Designing an antibody Fv against a KRAB domain

The target is the KRAB domain of human zinc finger protein 92 homolog.

Target sequence: VSFEDVSVYFTKTEWKLLDLRQKVLYKRVMLENYSHLVSLGFSFSKPHLISQLERGEGPWVADIPRTWATAG

Starting Fv, numbered sequentially along each chain: VH: QVQLVESGGGVVRPGRSLRLSCAASGFTISNSYMNWVRQAPGKGLEWVAYISLFSYDTYYRDSVKGRFTISRDDSKNTLYLQMNSLRTEDTAVYYCARENLYYPGPGGNDDNTNVWGLGTTVTVSS VL: DIVMTQSPLSLSVTPGEPASISCRSSQSLLGSDDIILLDWYLQKPGHSPQLLIYLNTLRESGVPDRFSGSGSGTEYTLKISRVEAEDVGVYYCMQTLRFPYTFGQGTKLEIK

The two are predicted to dock like this:
Amino acid sequence: VSFEDVSVYFTKTEWKLLDLRQKVLYKRVMLENYSHLVSLGFSFSKPHLISQLERGEGPWVADIPRTWATAG
Amino acid sequence: QVQLVESGGGVVRPGRSLRLSCAASGFTISNSYMNWVRQAPGKGLEWVAYISLFSYDTYYRDSVKGRFTISRDDSKNTLYLQMNSLRTEDTAVYYCARENLYYPGPGGNDDNTNVWGLGTTVTVSS
Amino acid sequence: DIVMTQSPLSLSVTPGEPASISCRSSQSLLGSDDIILLDWYLQKPGHSPQLLIYLNTLRESGVPDRFSGSGSGTEYTLKISRVEAEDVGVYYCMQTLRFPYTFGQGTKLEIK
């Protein structure tokens, strides 16, 4: 199981359609999934998405238009 | 019930060291972002340090960088603040706090609520 | 550093009357995720701080609905629709957009 197996990504347009509680729910779920994988002993570098979520940065692929650029 | 309890405060002379501990119960700190916040006598709140999940990232206010080290021992469910080269301006009540970065799900339960400890007093005087 | 400035610094309110506390930031607290990273705390006399409002508008569990937060850009407001005796203490706004995290100076609320 990898972080990508439990990841969902949004475009900027899709992200803007979410209300505040939906954005918070997304951040919660993604960070919980990451925390659980690390706790289970899966070893990988911190995904770029997790760094974005931790810093209040937009978690959409449109600001990073290349999926090949994602490290995790 | 979710609780944080600080210990390790005391009265010390400038230049000395103290190690603060923050014991968590009712939740596992391994899934939490943690902070130290201090309050000098009669003054407001001042953020001191932050540690991310699994200790990947730490951040400090400039006035304590190089002197203070935040750490966590997830097996003991405990957060620490090692304070070296203490100065009189470090005199304060020190609180540990769980960061409410990730709101509990719909229905408003308490699983991920913000939690502060009771505080421990550090006095640095000659 | 993001400077947080509260006003008023002291507030005296008749029980049952509304109260309003302002917080101004030196820059926008809107993250690029469109979430405003502004929290409000109350520190009751003799107690540690307790979270009231997070992300500008969301009430923490157990906080009465007479507390509400609003604002955008660099101007934010905490409102108490009907002040009660238990509301006395010092109110702080806090930003978590950028390190170092910073608090406002505090607003002391008293009952007339």

All structures and binding effects here are computed, not measured, and may be mistaken.

Round 1. What does glutamate in place of both heavy-chain Tyr56 and Asp57 do?

Result: Predicted binding is essentially unchanged, and the starting design remains the incumbent. Tyr56 lay against target Lys46; Glu56 takes over position 57's salt bridge to that lysine and hydrogen-bonds to target Tyr34. Both glutamates sit near target Glu54, where repulsion may offset any gain.

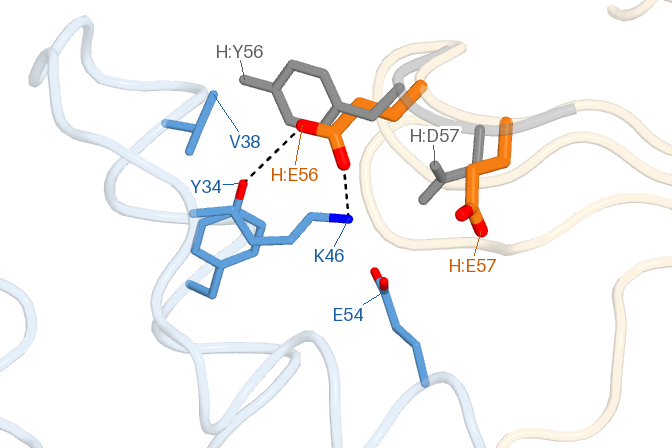
Glutamate in place of heavy-chain Tyr56 and Asp57, with old side chains gray, new ones orange, and target Tyr34, Val38, Lys46 and Glu54 blue. Throughout, dashed lines are the polar contacts of just the one model drawn; the text follows the consensus of the predictions, so the two can differ.

Round 2. What about tyrosine in place of both heavy-chain Phe54 and light-chain Leu37?

Result: The modelled interface improves, and both changes are kept. Heavy-chain Tyr54 preserves the ring's packing against target Ser35 and Val38, reaches Ser39, and hydrogen-bonds to the Ser35 backbone. Light-chain Leu37 only grazed target Gly56, whereas tyrosine rests on it and hydrogen-bonds to target Lys27. Either new hydroxyl could contribute.

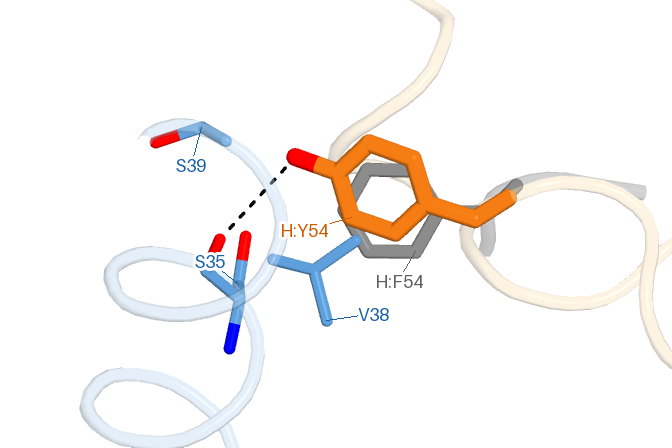
Tyrosine in place of heavy-chain Phe54, with target Ser35, Val38 and Ser39.

Round 3. How do aspartate in place of heavy-chain Asn112 and leucine in place of light-chain Thr57 fare?

Result: Predicted affinity is similar, so the incumbent stays. Leucine sits more fully against target Leu20 than threonine did, but aspartate loses asparagine's hydrogen bond and packing with target Arg28. The effects may cancel.

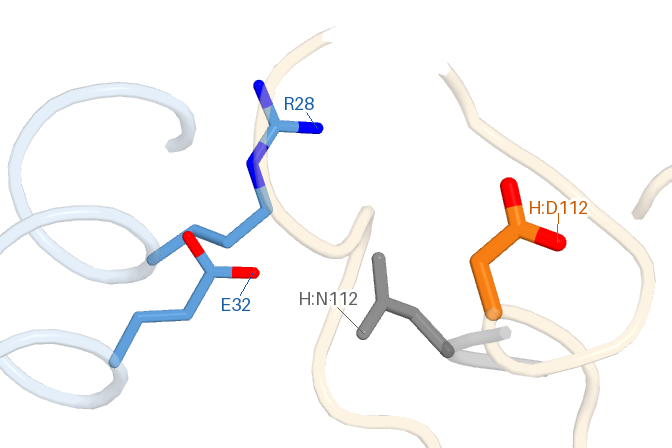
Aspartate in place of heavy-chain Asn112, with target Arg28 and Glu32.

Round 4. What follows from histidine in place of heavy-chain Asp57 and lysine in place of heavy-chain Asn112?

Result: This variant is predicted to bind far more weakly and is dropped. The salt bridge to target Lys46 and the hydrogen bond to target Arg28 disappear, and the binder shifts. Removing an acid and adding a base probably suits these positive residues poorly.

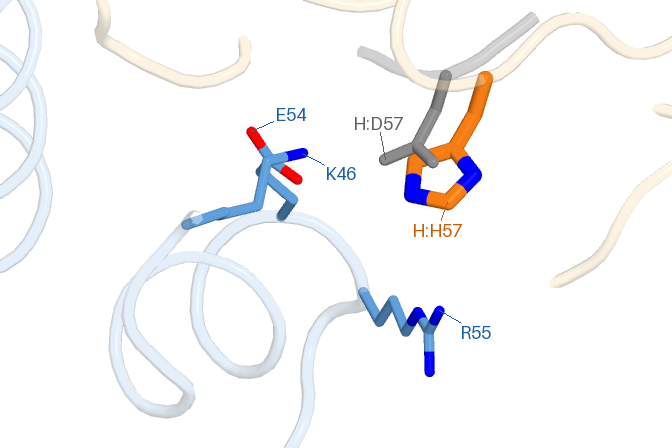
Histidine in place of heavy-chain Asp57, with target Lys46, Glu54 and Arg55.

Round 5. What if the light chain has tyrosine in place of Asp33 and tryptophan in place of Thr57?

Result: Predicted binding is greatly reduced, and the incumbent stands. Asp33 paired with target Lys27 and made backbone hydrogen bonds to target Trp15 and Gly56, while Thr57 only brushed target Leu20. The variant cannot be placed reliably, so disruption of the Asp33 contacts is only a plausible explanation.

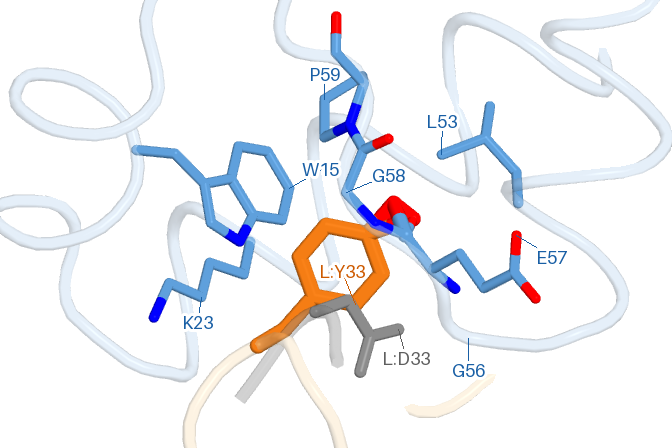
Tyrosine in place of light-chain Asp33, with target Trp15, Lys23 and Gly56.

Round 6. What comes of lysine in place of heavy-chain Leu101 and aspartate in place of heavy-chain Asn112?

Result: Predicted affinity is slightly higher, making this the incumbent. Lysine gives up most of leucine's contact with target Arg28, while Asp112 replaces a hydrogen bond to that arginine with a salt bridge, despite nearby target Glu32. The charge pairing may help, though the same aspartate made no lasting contact in round 3.

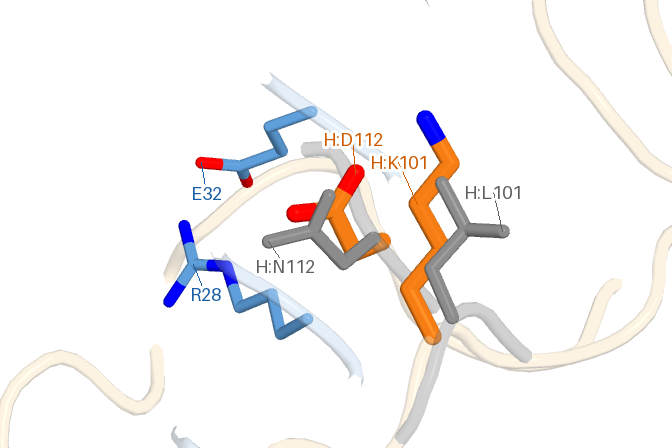
Lysine in place of heavy-chain Leu101 and aspartate in place of heavy-chain Asn112, with target Arg28 and Glu32.

Round 7. How about isoleucine in place of heavy-chain Tyr33 and threonine in place of light-chain Tyr37?

Result: The modelled interface deteriorates sharply, and neither change is kept. Tyr33 hydrogen-bonded to target Glu54 and Tyr37 to target Lys27. Neither replacement holds a contact, probably for lack of reach, and the salt bridge to target Arg28 also goes.

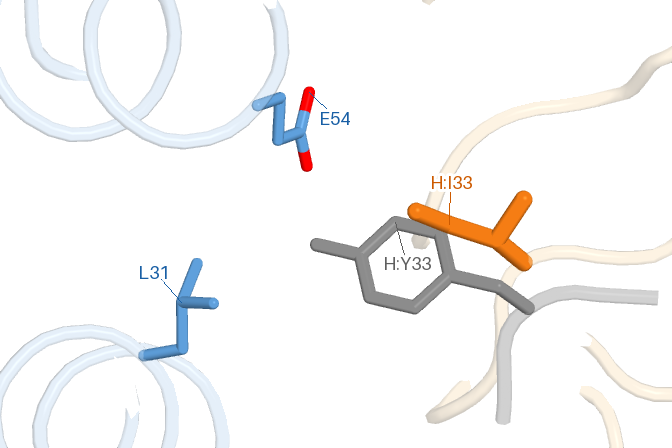
Isoleucine in place of heavy-chain Tyr33, with target Leu31 and Glu54.

Round 8. What do methionine in place of heavy-chain Leu53 and lysine in place of light-chain Asp33 do?

Result: They are predicted to destabilize the complex severely and are discarded. Leu53 lay against target Tyr34, and Asp33 paired with target Lys27. A lysine facing that lysine could be repelled, but no dependable arrangement emerges to show the new contacts.

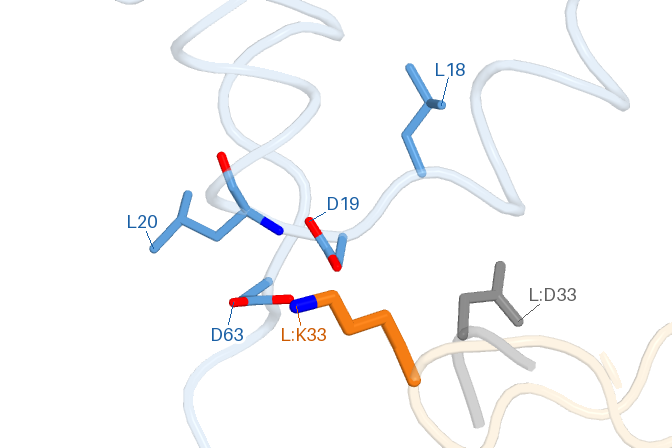
Lysine in place of light-chain Asp33, with the old binder overlaid on the new pose and target Leu18, Asp19, Leu20 and Asp63 drawn.

Round 9. What happens with asparagine in place of heavy-chain Asp57 and phenylalanine in place of light-chain Leu58?

Result: Predicted binding holds about level, and the incumbent remains. Asparagine trades the salt bridge to target Lys46 for a hydrogen bond. Phenylalanine keeps leucine's contacts with target Leu20 and Arg21 and adds Val24. Light-chain Asp33 loses its salt bridge, so gains and losses may balance.

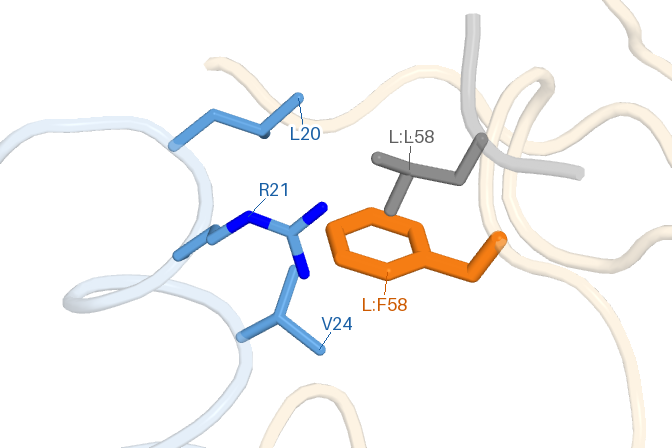
Phenylalanine in place of light-chain Leu58, with target Leu20, Arg21 and Val24.

Round 10. How do arginine in place of heavy-chain Tyr33 and valine in place of light-chain Leu97 compare?

Result: Predicted affinity is lower, so both are dropped. Arginine could in principle pair with target Glu54, but it loses tyrosine's contacts there and merely skims target Leu31. Valine, like leucine, hardly meets target Arg55, making position 33 the likelier cause.

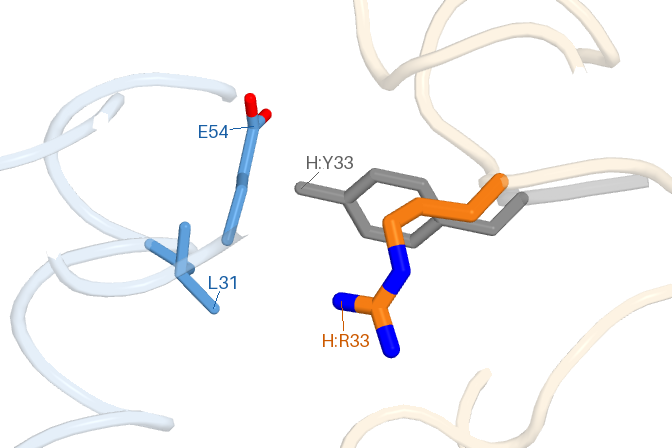
Arginine in place of heavy-chain Tyr33, with target Leu31 and Glu54.

Round 11. What if the heavy chain has proline in place of Lys101 and asparagine in place of Tyr103?

Result: Predicted affinity hardly moves, and the incumbent stays. Position 101 remains marginal, and asparagine loses most of tyrosine's packing against target Arg28. Heavy-chain Asp112 loses its salt bridge too, but heavy-chain Pro104 settles against the arginine, perhaps compensating.

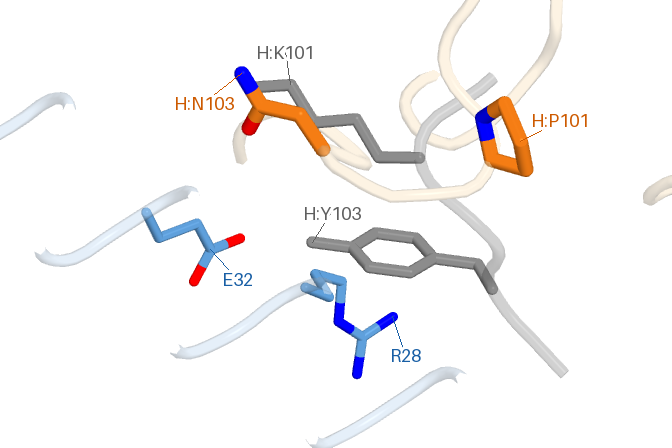
Proline in place of heavy-chain Lys101 and asparagine in place of heavy-chain Tyr103, with the old binder overlaid on the new pose beside target Arg28 and Glu32.

Round 12. What about lysine in place of heavy-chain Tyr33 and tryptophan in place of light-chain Arg98?

Result: The pair is predicted to bind much more weakly and is set aside. Lysine lies against target Glu54 without tyrosine's hydrogen bond or a salt bridge. Tryptophan loses arginine's faint contact with target Arg55. Again, positive charge seems a poor substitute for the tyrosine.

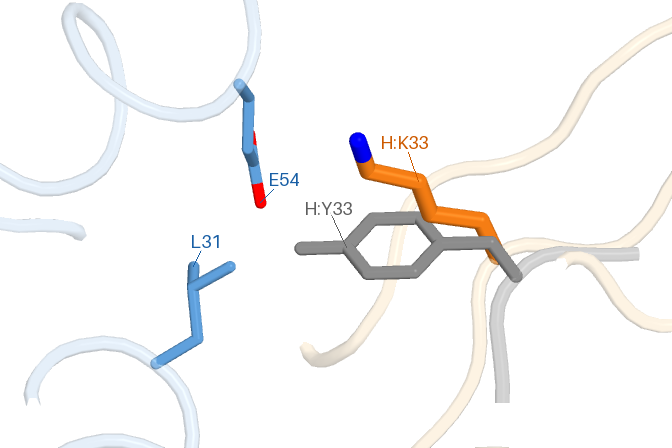
Lysine in place of heavy-chain Tyr33, with target Leu31 and Glu54.

Round 13. What follows from proline in place of heavy-chain Asn31 and leucine in place of light-chain Thr57?

Result: The design is predicted to bind slightly more tightly and becomes the incumbent. Proline gives up a hydrogen bond to target Ser35, while leucine turns a glancing contact with target Leu20 into hydrophobic packing. That packing or a stiffer heavy-chain loop might help, but neither change is tested alone.

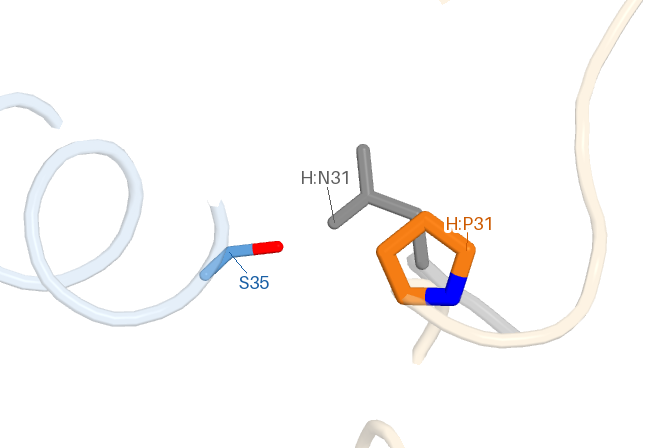
Proline in place of heavy-chain Asn31, with target Ser35.

Round 14. How does the design fare with alanine in place of heavy-chain Tyr33 and serine in place of heavy-chain Asn109?

Result: Predicted binding is reduced, and the incumbent stands. Alanine cannot reach target Glu54 as tyrosine did. Position 109 has no persistent contact before or after, so the missing tyrosine probably explains the decline.

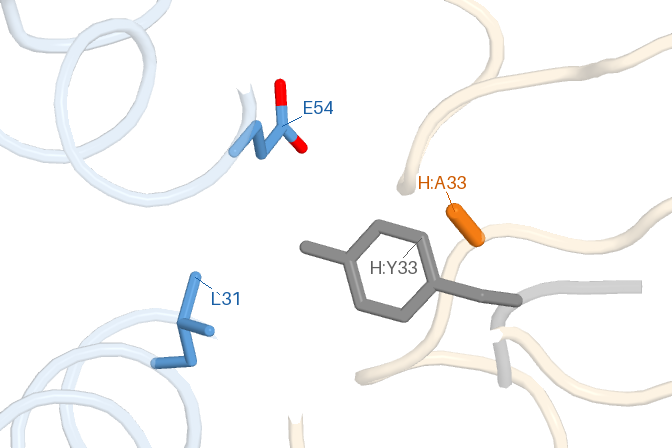
Alanine in place of heavy-chain Tyr33, with target Leu31 and Glu54.

Round 15. What comes of proline in place of heavy-chain Lys101 and serine in place of light-chain Leu57?

Result: Predicted binding is about the same, and neither change is adopted. Lysine scarcely met the target, whereas proline's backbone hydrogen-bonds to target Arg28. This may offset the packing that serine gives up at target Leu20.

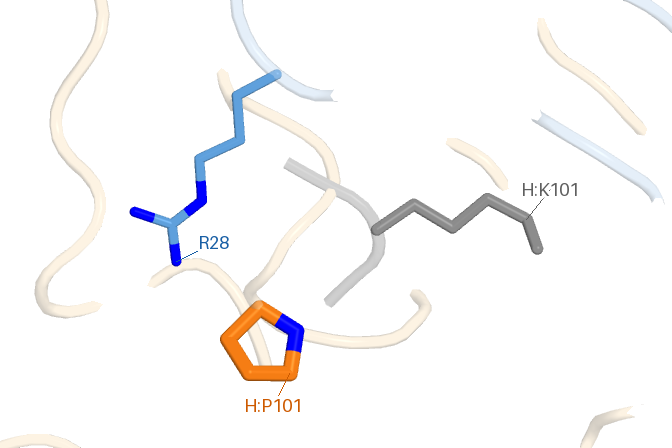
Proline in place of heavy-chain Lys101, with the old binder overlaid on the new pose beside target Arg28.

The best design is the incumbent from round 13, carrying heavy-chain Pro31, Tyr54, Lys101 and Asp112 with light-chain Tyr37 and Leu57. It is predicted to bind far more tightly than the start, with moderate confidence in its modelled interface.

Final sequence: VH: QVQLVESGGGVVRPGRSLRLSCAASGFTISPSYMNWVRQAPGKGLEWVAYISLYSYDTYYRDSVKGRFTISRDDSKNTLYLQMNSLRTEDTAVYYCARENKYYPGPGGNDDDTNVWGLGTTVTVSS VL: DIVMTQSPLSLSVTPGEPASISCRSSQSLLGSDDIIYLDWYLQKPGHSPQLLIYLNLLRESGVPDRFSGSGSGTEYTLKISRVEAEDVGVYYCMQTLRFPYTFGQGTKLEIK

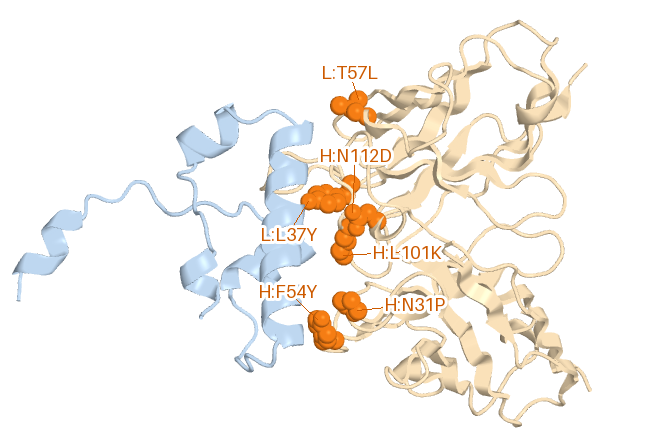
The final complex, with the target pale blue, the binder pale orange and side chains that differ from the start as orange spheres.

On the heavy chain, the predictions favor tyrosine at 33 to hydrogen-bond with target Glu54, tyrosine at 54 against target Ser35 and Val38, and an acid or hydrogen-bonding partner at 56 or 57 for target Lys46. On the light chain, they favor aspartate at 33 and tyrosine at 37 around target Lys27 and Gly56, with hydrophobic side chains at 35 and 58, and less decisively 57, over target Leu20. Contacts with target Arg28 appear more interchangeable.

Although every change came paired with another, the predictions argue against replacing heavy-chain Tyr33 with aliphatic or basic residues, putting a bulky or positive side chain at light-chain 33, and making heavy-chain 57 and 112 more positive together.